# Mutating a nanobody against a streptococcal BglG-family antiterminator

A loop phenylalanine stood out in this site, offering an aromatic surface near a helix bearing valines and aspartates. It belonged to the target, the BglG-family transcriptional antiterminator of the lichenan operon from Streptococcus. All structures and changes in binding described here were computed, and none was checked by experiment.

Target sequence: MIGYYEINDEKLKGIDFIVSSIDLSNLIFNIPVFTVSVFLTDEELQEIKHGISHLNTSTSLRKMEDETSELSVREVFDDYFSKEAFFILSNVSKDEVLRKLVKSISKHENDQFEKRMLDMMKQREAMSSIVFGEHIAVPHPMKVVGSKHHFAVALIQDELLWDDQYPSIKIVFLMSMSIHENDGLPELTSAIVDLVDEPDLQEQMLACQSFEEFRTLFFKIKER

Starting nanobody (VHH): DVQLVESGGGSVQAGGSLRLSCAASGKIRSSYAMGWFRQAPGKEREGVAAGDRFQQYTYYADSVKGRFTVSLDNAENTVYLQMNSLKPEDTALYYCAAVRNFLYLDIGPNDVAYWGQGTQVTVSS

Predicted structure:
Amino acid sequence: MIGYYEINDEKLKGIDFIVSSIDLSNLIFNIPVFTVSVFLTDEELQEIKHGISHLNTSTSLRKMEDETSELSVREVFDDYFSKEAFFILSNVSKDEVLRKLVKSISKHENDQFEKRMLDMMKQREAMSSIVFGEHIAVPHPMKVVGSKHHFAVALIQDELLWDDQYPSIKIVFLMSMSIHENDGLPELTSAIVDLVDEPDLQEQMLACQSFEEFRTLFFKIKER
Amino acid sequence: DVQLVESGGGSVQAGGSLRLSCAASGKIRSSYAMGWFRQAPGKEREGVAAGDRFQQYTYYADSVKGRFTVSLDNAENTVYLQMNSLKPEDTALYYCAAVRNFLYLDIGPNDVAYWGQGTQVTVSS
């Protein structure tokens, strides 16, 4: 048992997962955190059991990959993005976009995936904004829901009202994380945020008519 | 091509306060966090506090939580560290840092893209 004010990298060494009644998602990203009620429910217990079933394999692979070279965006993009999870939309609401994107990555997930994803994304956004710059939203869940990493993309041809602060979202990157298999995920997330610095690329992406055009432009964000 | 310049260090008695500033010259990627490391004599350099420029994520070392606050002024390209209730254990050389990829909050020296030269903070008992 580690107190909230005692969490640091040395105390987390060798720990495969955390169960906490305090939301630690802003403090800990490299191991699973299960946020639970003060009294552990049967549902929370089953979530912990499910989440830990993959840890031994994931932990070993992560250690080996950390000792190798970092992977480029080009090497990993197709593992996490797909044509089936890419949309060019207009005249849609925030709720409609989010539901469409979550559904696009749900094919091989359990029956509760869509509901849990939407719920966990709502909880995450309640903590702080998920908008980068003025026009790019990156909705993601507060804790792991899916069995593998996925991204889903919507390019908005008009303006999407996200909230009072962000009346004109134009690109939505929905991110679903898993507890394992993060090869190149840091490079992809870094590129998404760095897209804020590239207004010309943003404009070109919004003119795309296909996933292949979008894919080619995405590679240019980190251009070597 | 990015330079980080710290200021605001000095000497103070235990229980006192100091505010460190770090101005960045040049372009820092939007995915980078800005923050502070420190190194006490005979110790390894350790992360103290960091935040992203979108104010979505923050990190604080356990030893400073509730006493130190990191903040960023994006218009001035400046990061601050407000240090309250200072203890002799806080005595160290404090470094400003730009840290790659703020979505991974395990802030270690190997993830730093740019370092400042350091500013001394001394807390007497």

Numbering is sequential along each chain and follows no antibody scheme. At the outset, the binder's CDR1 lay along the target helix around V193, D194 and D197. CDR2 met the loop containing that phenylalanine, F132, while CDR3 reached target P186 and T189. Each candidate was made from, and compared with, the best design so far, called the template.

1. Once Y57P was introduced, the nanobody became a far weaker binder in the prediction. This CDR2 tyrosine had hydrogen-bonded to target H140, and with proline the binder could not be placed reliably. Losing the side chain and constraining the backbone may both have contributed.

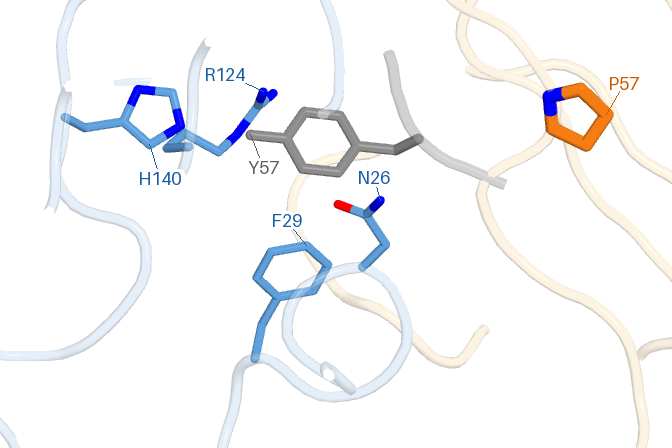
Y57P laid onto the earlier pose near target R124 and H140, with the old side chain gray, the new one orange and target residues blue. Dashes in these pictures mark polar contacts in a single prediction; the text follows the consensus of the predictions, so the two can differ.

2. Introducing Y57R+T58D gave a steep decline in predicted binding. In CDR2, Y57 had bonded to target H140, whereas T58 had no stable contact. No dependable complex emerged, and the effects of the two mutations could not be separated.

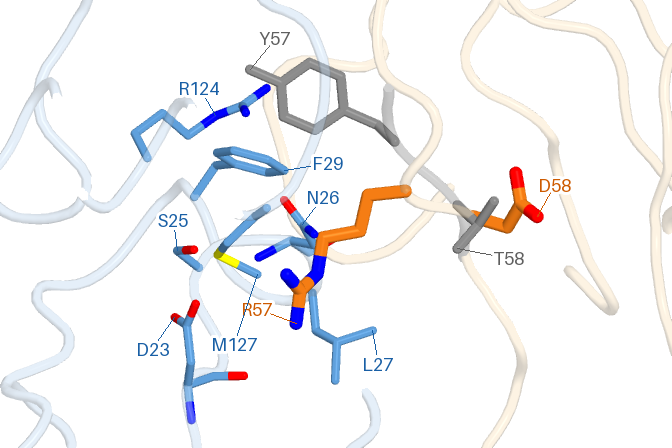
Y57R+T58D laid onto the earlier pose, with target D23, N26, F29 and R124.

3. For the binder carrying L103F+D106R, predicted association was favored over the template. In CDR3, L103 had rested against target T189. The binder shifted, and F103 kept that contact while reaching target F132, V138, H140 and M175, suggesting that the ring filled a mostly hydrophobic patch better. Binder position 106 made no persistent contact before or after, but neither mutation was tested alone. Both were carried forward.

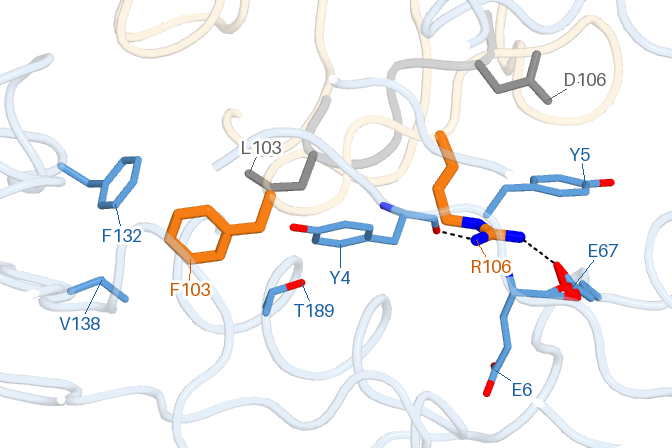
L103F+D106R, with target E6, E67, F132, V138 and T189.

4. With Y104W engineered in, the target was predicted to find the binder an essentially unchanged partner. The CDR3 tyrosine had touched target M177 and L185, and tryptophan added F29, N182 and P186 in a shifted pose. Binder S30 also met target V193, and binder N101 gained hydrogen bonds to target T189 and the P186 backbone. The extra contacts did not explain the flat result, and Y104 stayed.

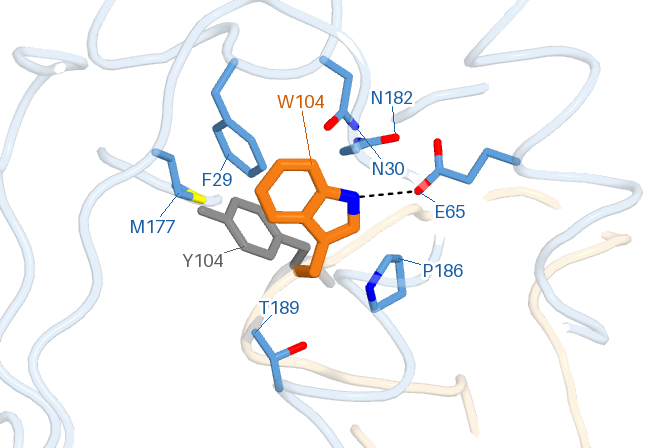
Y104W, with target F29, M177, N182 and P186.

5. Once S30R+F54L was introduced, the design became a much weaker predicted binder. S30 in CDR1 had hydrogen-bonded to target D194 and D197, while F54 in CDR2 had nestled against target F132, V193 and V196. The candidate had no trustworthy bound arrangement. Crowding by arginine, loss of the ring, or both could have been responsible.

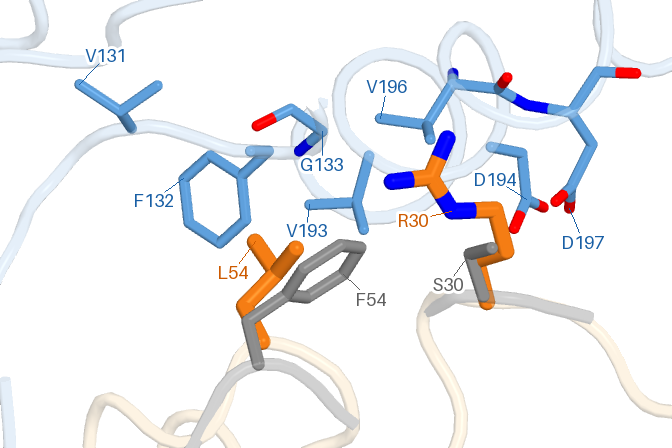
S30R+F54L laid onto the earlier pose, with target F132, V193, V196 and D197.

6. Introducing Q56N brought an improvement in predicted binding. This CDR2 residue kept its backbone hydrogen bond to target S128 and its bonds to the backbone of S129 and V131. It gave up packing against target I130 and F132 but added a backbone bond to R124. As the pose adjusted, binder S30 reached target V193 and binder F54 reached G133, while binder Y104 left L185. The shorter amide probably let the loops fit more closely. N56 joined the template.

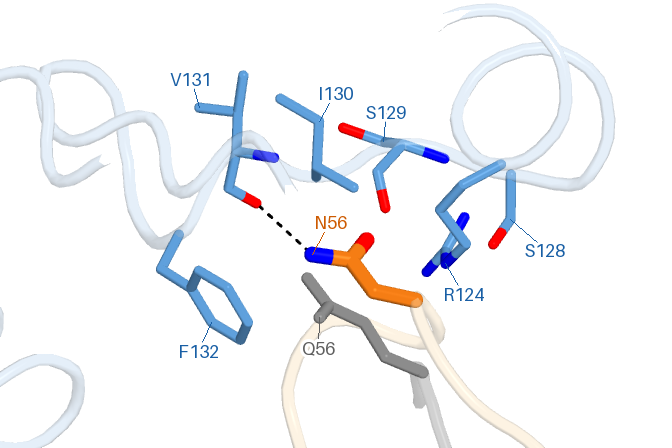
Q56N, with target R124, S128, S129 and V131.

7. For the binder carrying S30W, modelled association was strongly disfavored relative to the template. Serine had touched target V193 and bonded to D197 through both backbone and side chain. Tryptophan lay against D197 and still hydrogen-bonded to it, but the backbone bond and the V193 contact disappeared. Its bulk apparently displaced CDR1 from its seat on the helix.

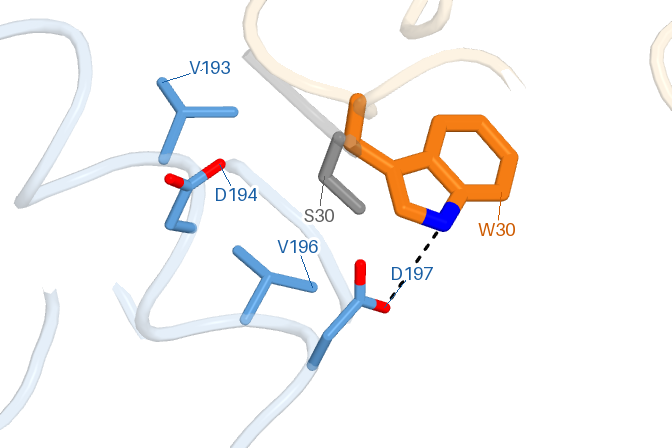
S30W, with target V193, D194 and D197.

8. With F54R built in, the target was expected to find the binder a far looser partner. The ring had covered target F132, G133, V193 and V196, and the arginine version found no convincing placement. Burying a charge against this nonpolar surface was probably costly.

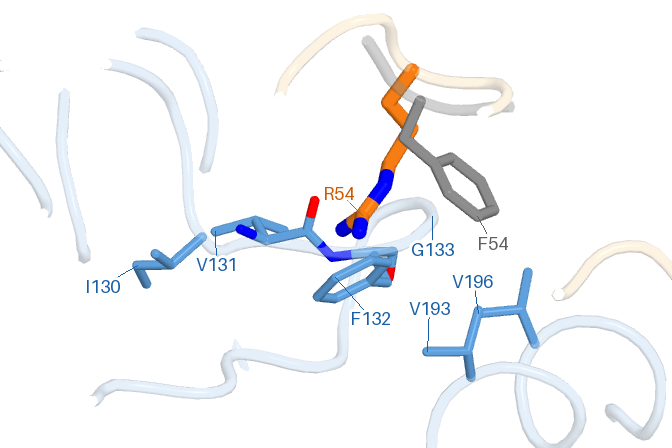
F54R laid onto the earlier pose, with target F132, G133, V193 and V196.

9. Once N56L+Y104Q was introduced, computed binding became far weaker, leaving no reliable complex to inspect. N56 had hydrogen-bonded along the target loop, whereas Y104 had no lasting contact in this template. Leucine's side chain cannot form hydrogen bonds, which offered a plausible explanation, although the pairing left the cause unresolved.

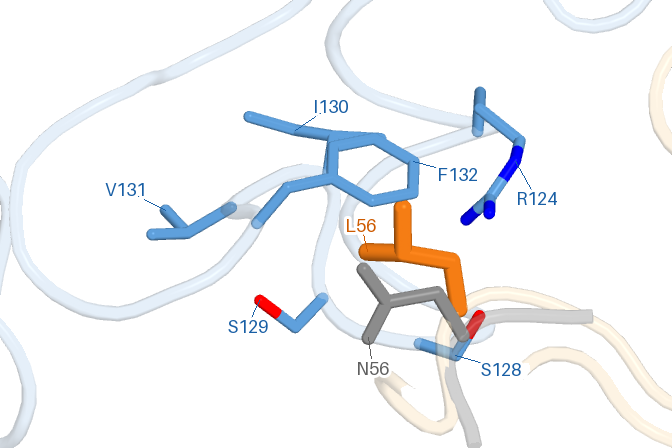
N56L laid onto the earlier pose, with target R124, S128, S129 and V131.

10. Introducing S31R produced a large drop in predicted binding. This CDR1 serine had sat against target S190 and V193 and bonded to D194 through backbone and side chain. Arginine might seem a natural partner for aspartate, but it yielded no credible pose, perhaps because it was too long for so close an approach.

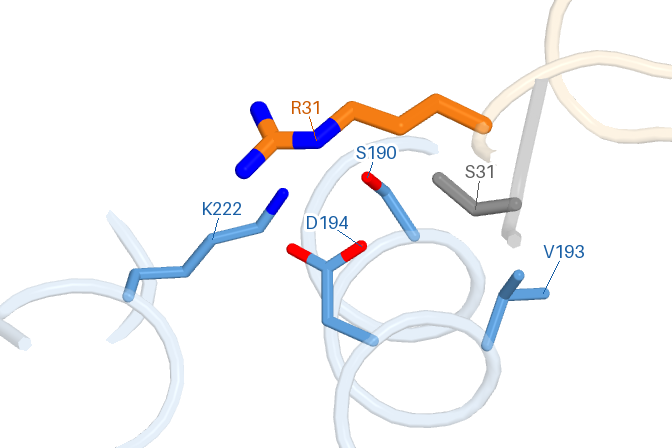
S31R, with target S190, V193, D194 and K222.

11. For the binder carrying Y57P, now made on the updated template, predicted association was heavily disfavored. Here Y57 had leaned on target R124 as well as bonding to H140. Proline again left the binder's position uncertain, so the intervening gains had not made this mutation tolerable.

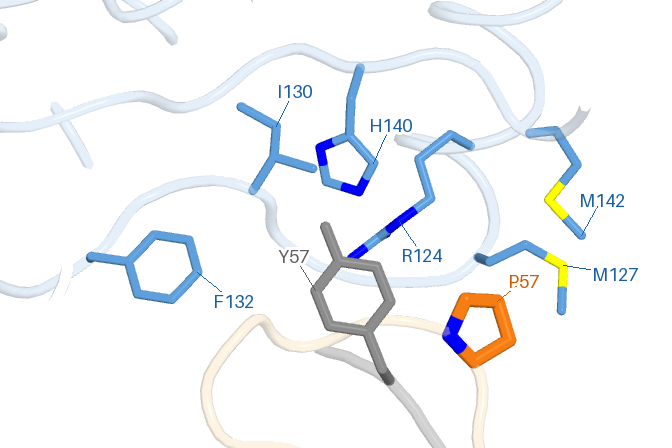
Y57P, with target R124, F132 and H140.

12. With S30A engineered in, the target was predicted to find the binder a tighter partner. Alanine gave up serine's hydrogen bonds to target D197, stayed against V193 and made a backbone bond to D194. Binder R53 recovered the salt bridge to target D197 seen in the starting design, and binder Y104 returned to L185. Removing the hydroxyl may have freed the aspartate for R53. A30 was carried forward.

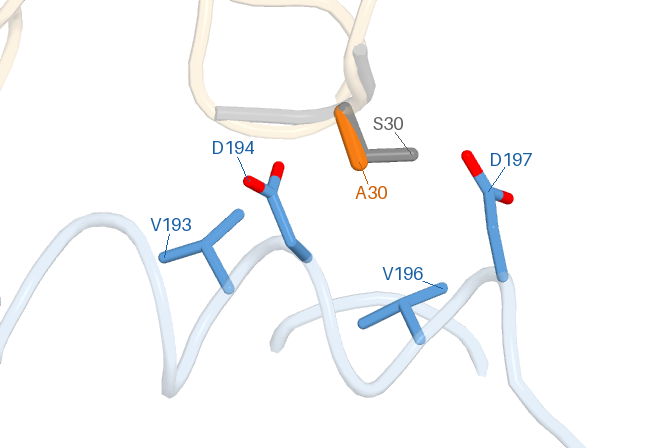
S30A, with target V193, D194 and D197.

13. Once A30I was introduced, the nanobody became a much weaker binder in the model. Isoleucine touched target V193 and D197 but lost the backbone bond to D194. The binder moved, its F103 gaining target V193 and its R29 no longer packing against D194. As with tryptophan, the side chain seemed too large for this spot.

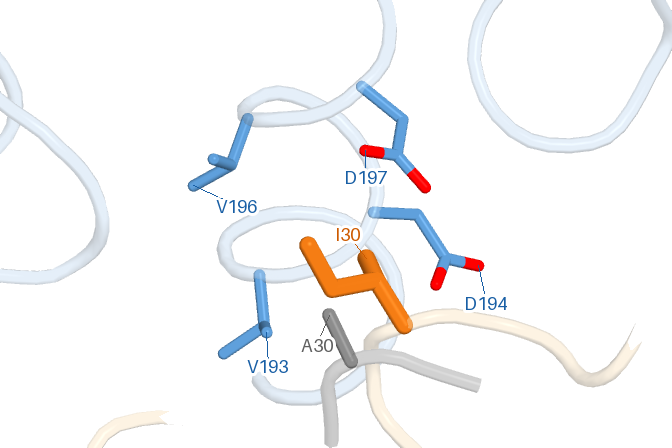
A30I, with target V193, D194 and D197.

14. Introducing Y57G+N101T led to a sharp decline in computed binding, with no well-defined complex. Y57 had lain against target R124 and F132 and bonded to H140, while N101 in CDR3 had only grazed target P186. Removing the tyrosine side chain was a plausible cause, though N101T could not be excluded.

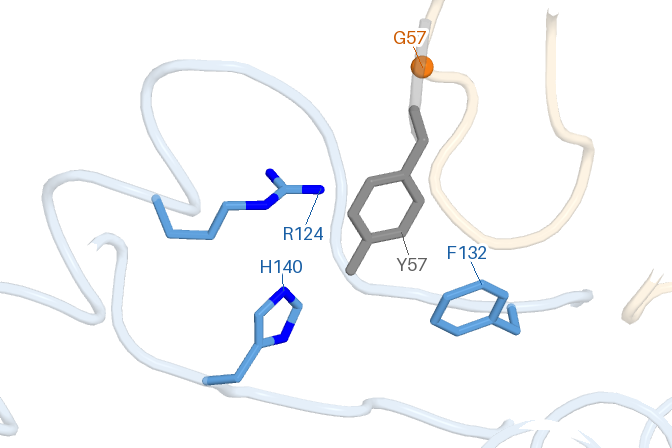
Y57G laid onto the earlier pose, with target R124, F132 and H140.

15. For the binder carrying F54K, predicted association was far less favorable than for the template. The ring had spanned target F132, G133, V193 and V196, and lysine gave no dependable placement. As with arginine, a flexible, charged side chain appeared ill suited to this hydrophobic patch.

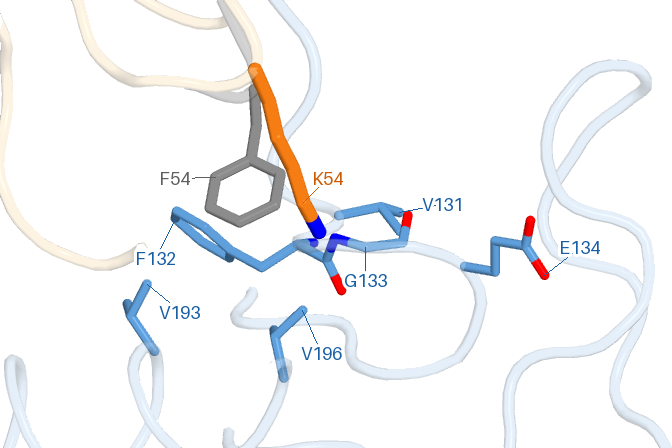
F54K laid onto the earlier pose, with target F132, G133, V193 and V196.

16. With N56T built in, the target was expected to find the binder a much looser partner. Threonine retained only the backbone bond to target S128, losing the bonds to R124, S129 and V131. In the altered pose, binder Y57 also came away from target R124. Polarity alone seemed insufficient, probably because a short, branched alcohol cannot reproduce an amide's geometry.

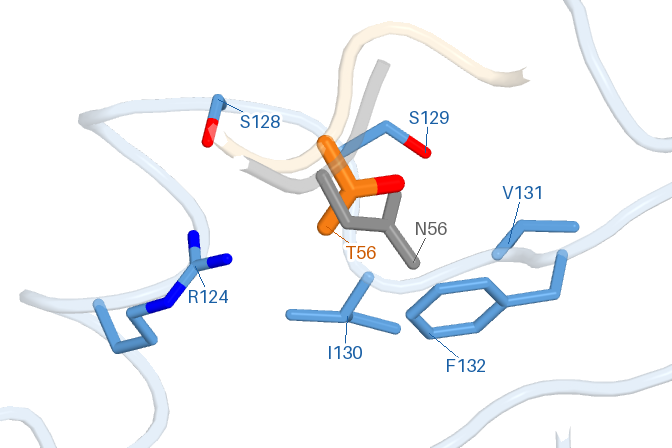
N56T, with the old binder laid onto the new pose beside target R124, S128, S129 and V131.

The best design was candidate 12, carrying S30A+Q56N+L103F+D106R. It was predicted to bind far better than the starting nanobody, with moderate confidence in its modelled interface.

Final sequence: DVQLVESGGGSVQAGGSLRLSCAASGKIRASYAMGWFRQAPGKEREGVAAGDRFQNYTYYADSVKGRFTVSLDNAENTVYLQMNSLKPEDTALYYCAAVRNFFYLRIGPNDVAYWGQGTQVTVSS

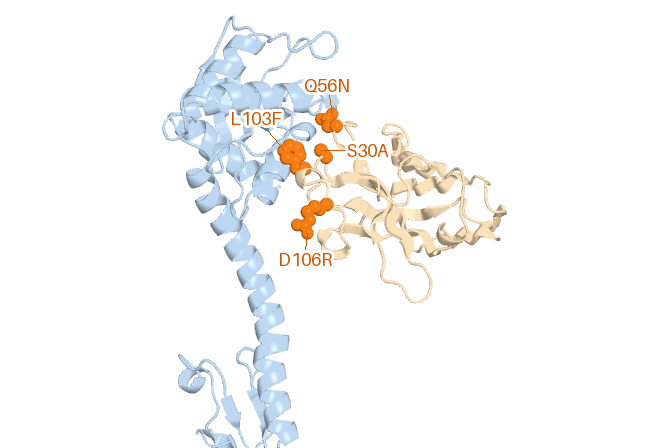
The final complex, with the target pale blue, the binder pale orange and the side chains of S30A+Q56N+L103F+D106R as orange spheres.

Overall, the predictions favored aromatic binder residues around target F132: F54 toward V193 and V196, Y57 toward R124 and H140, and F103 toward V138, M175 and T189, although F103 was only assessed together with R106. At binder position 56 they favored an amide able to bond to the target loop's backbone, asparagine more than glutamine. Against the helix they favored small binder residues, A30 and S31, with binder R29 and R53 forming salt bridges to target D194 and D197. Enlarging binder Y104 to tryptophan brought no clear gain. The changes to avoid in the binder, by these predictions, were bulk at 30 or 31, positive charge at 54, loss of the amide at 56, and proline, or probably other nonaromatic residues, at 57.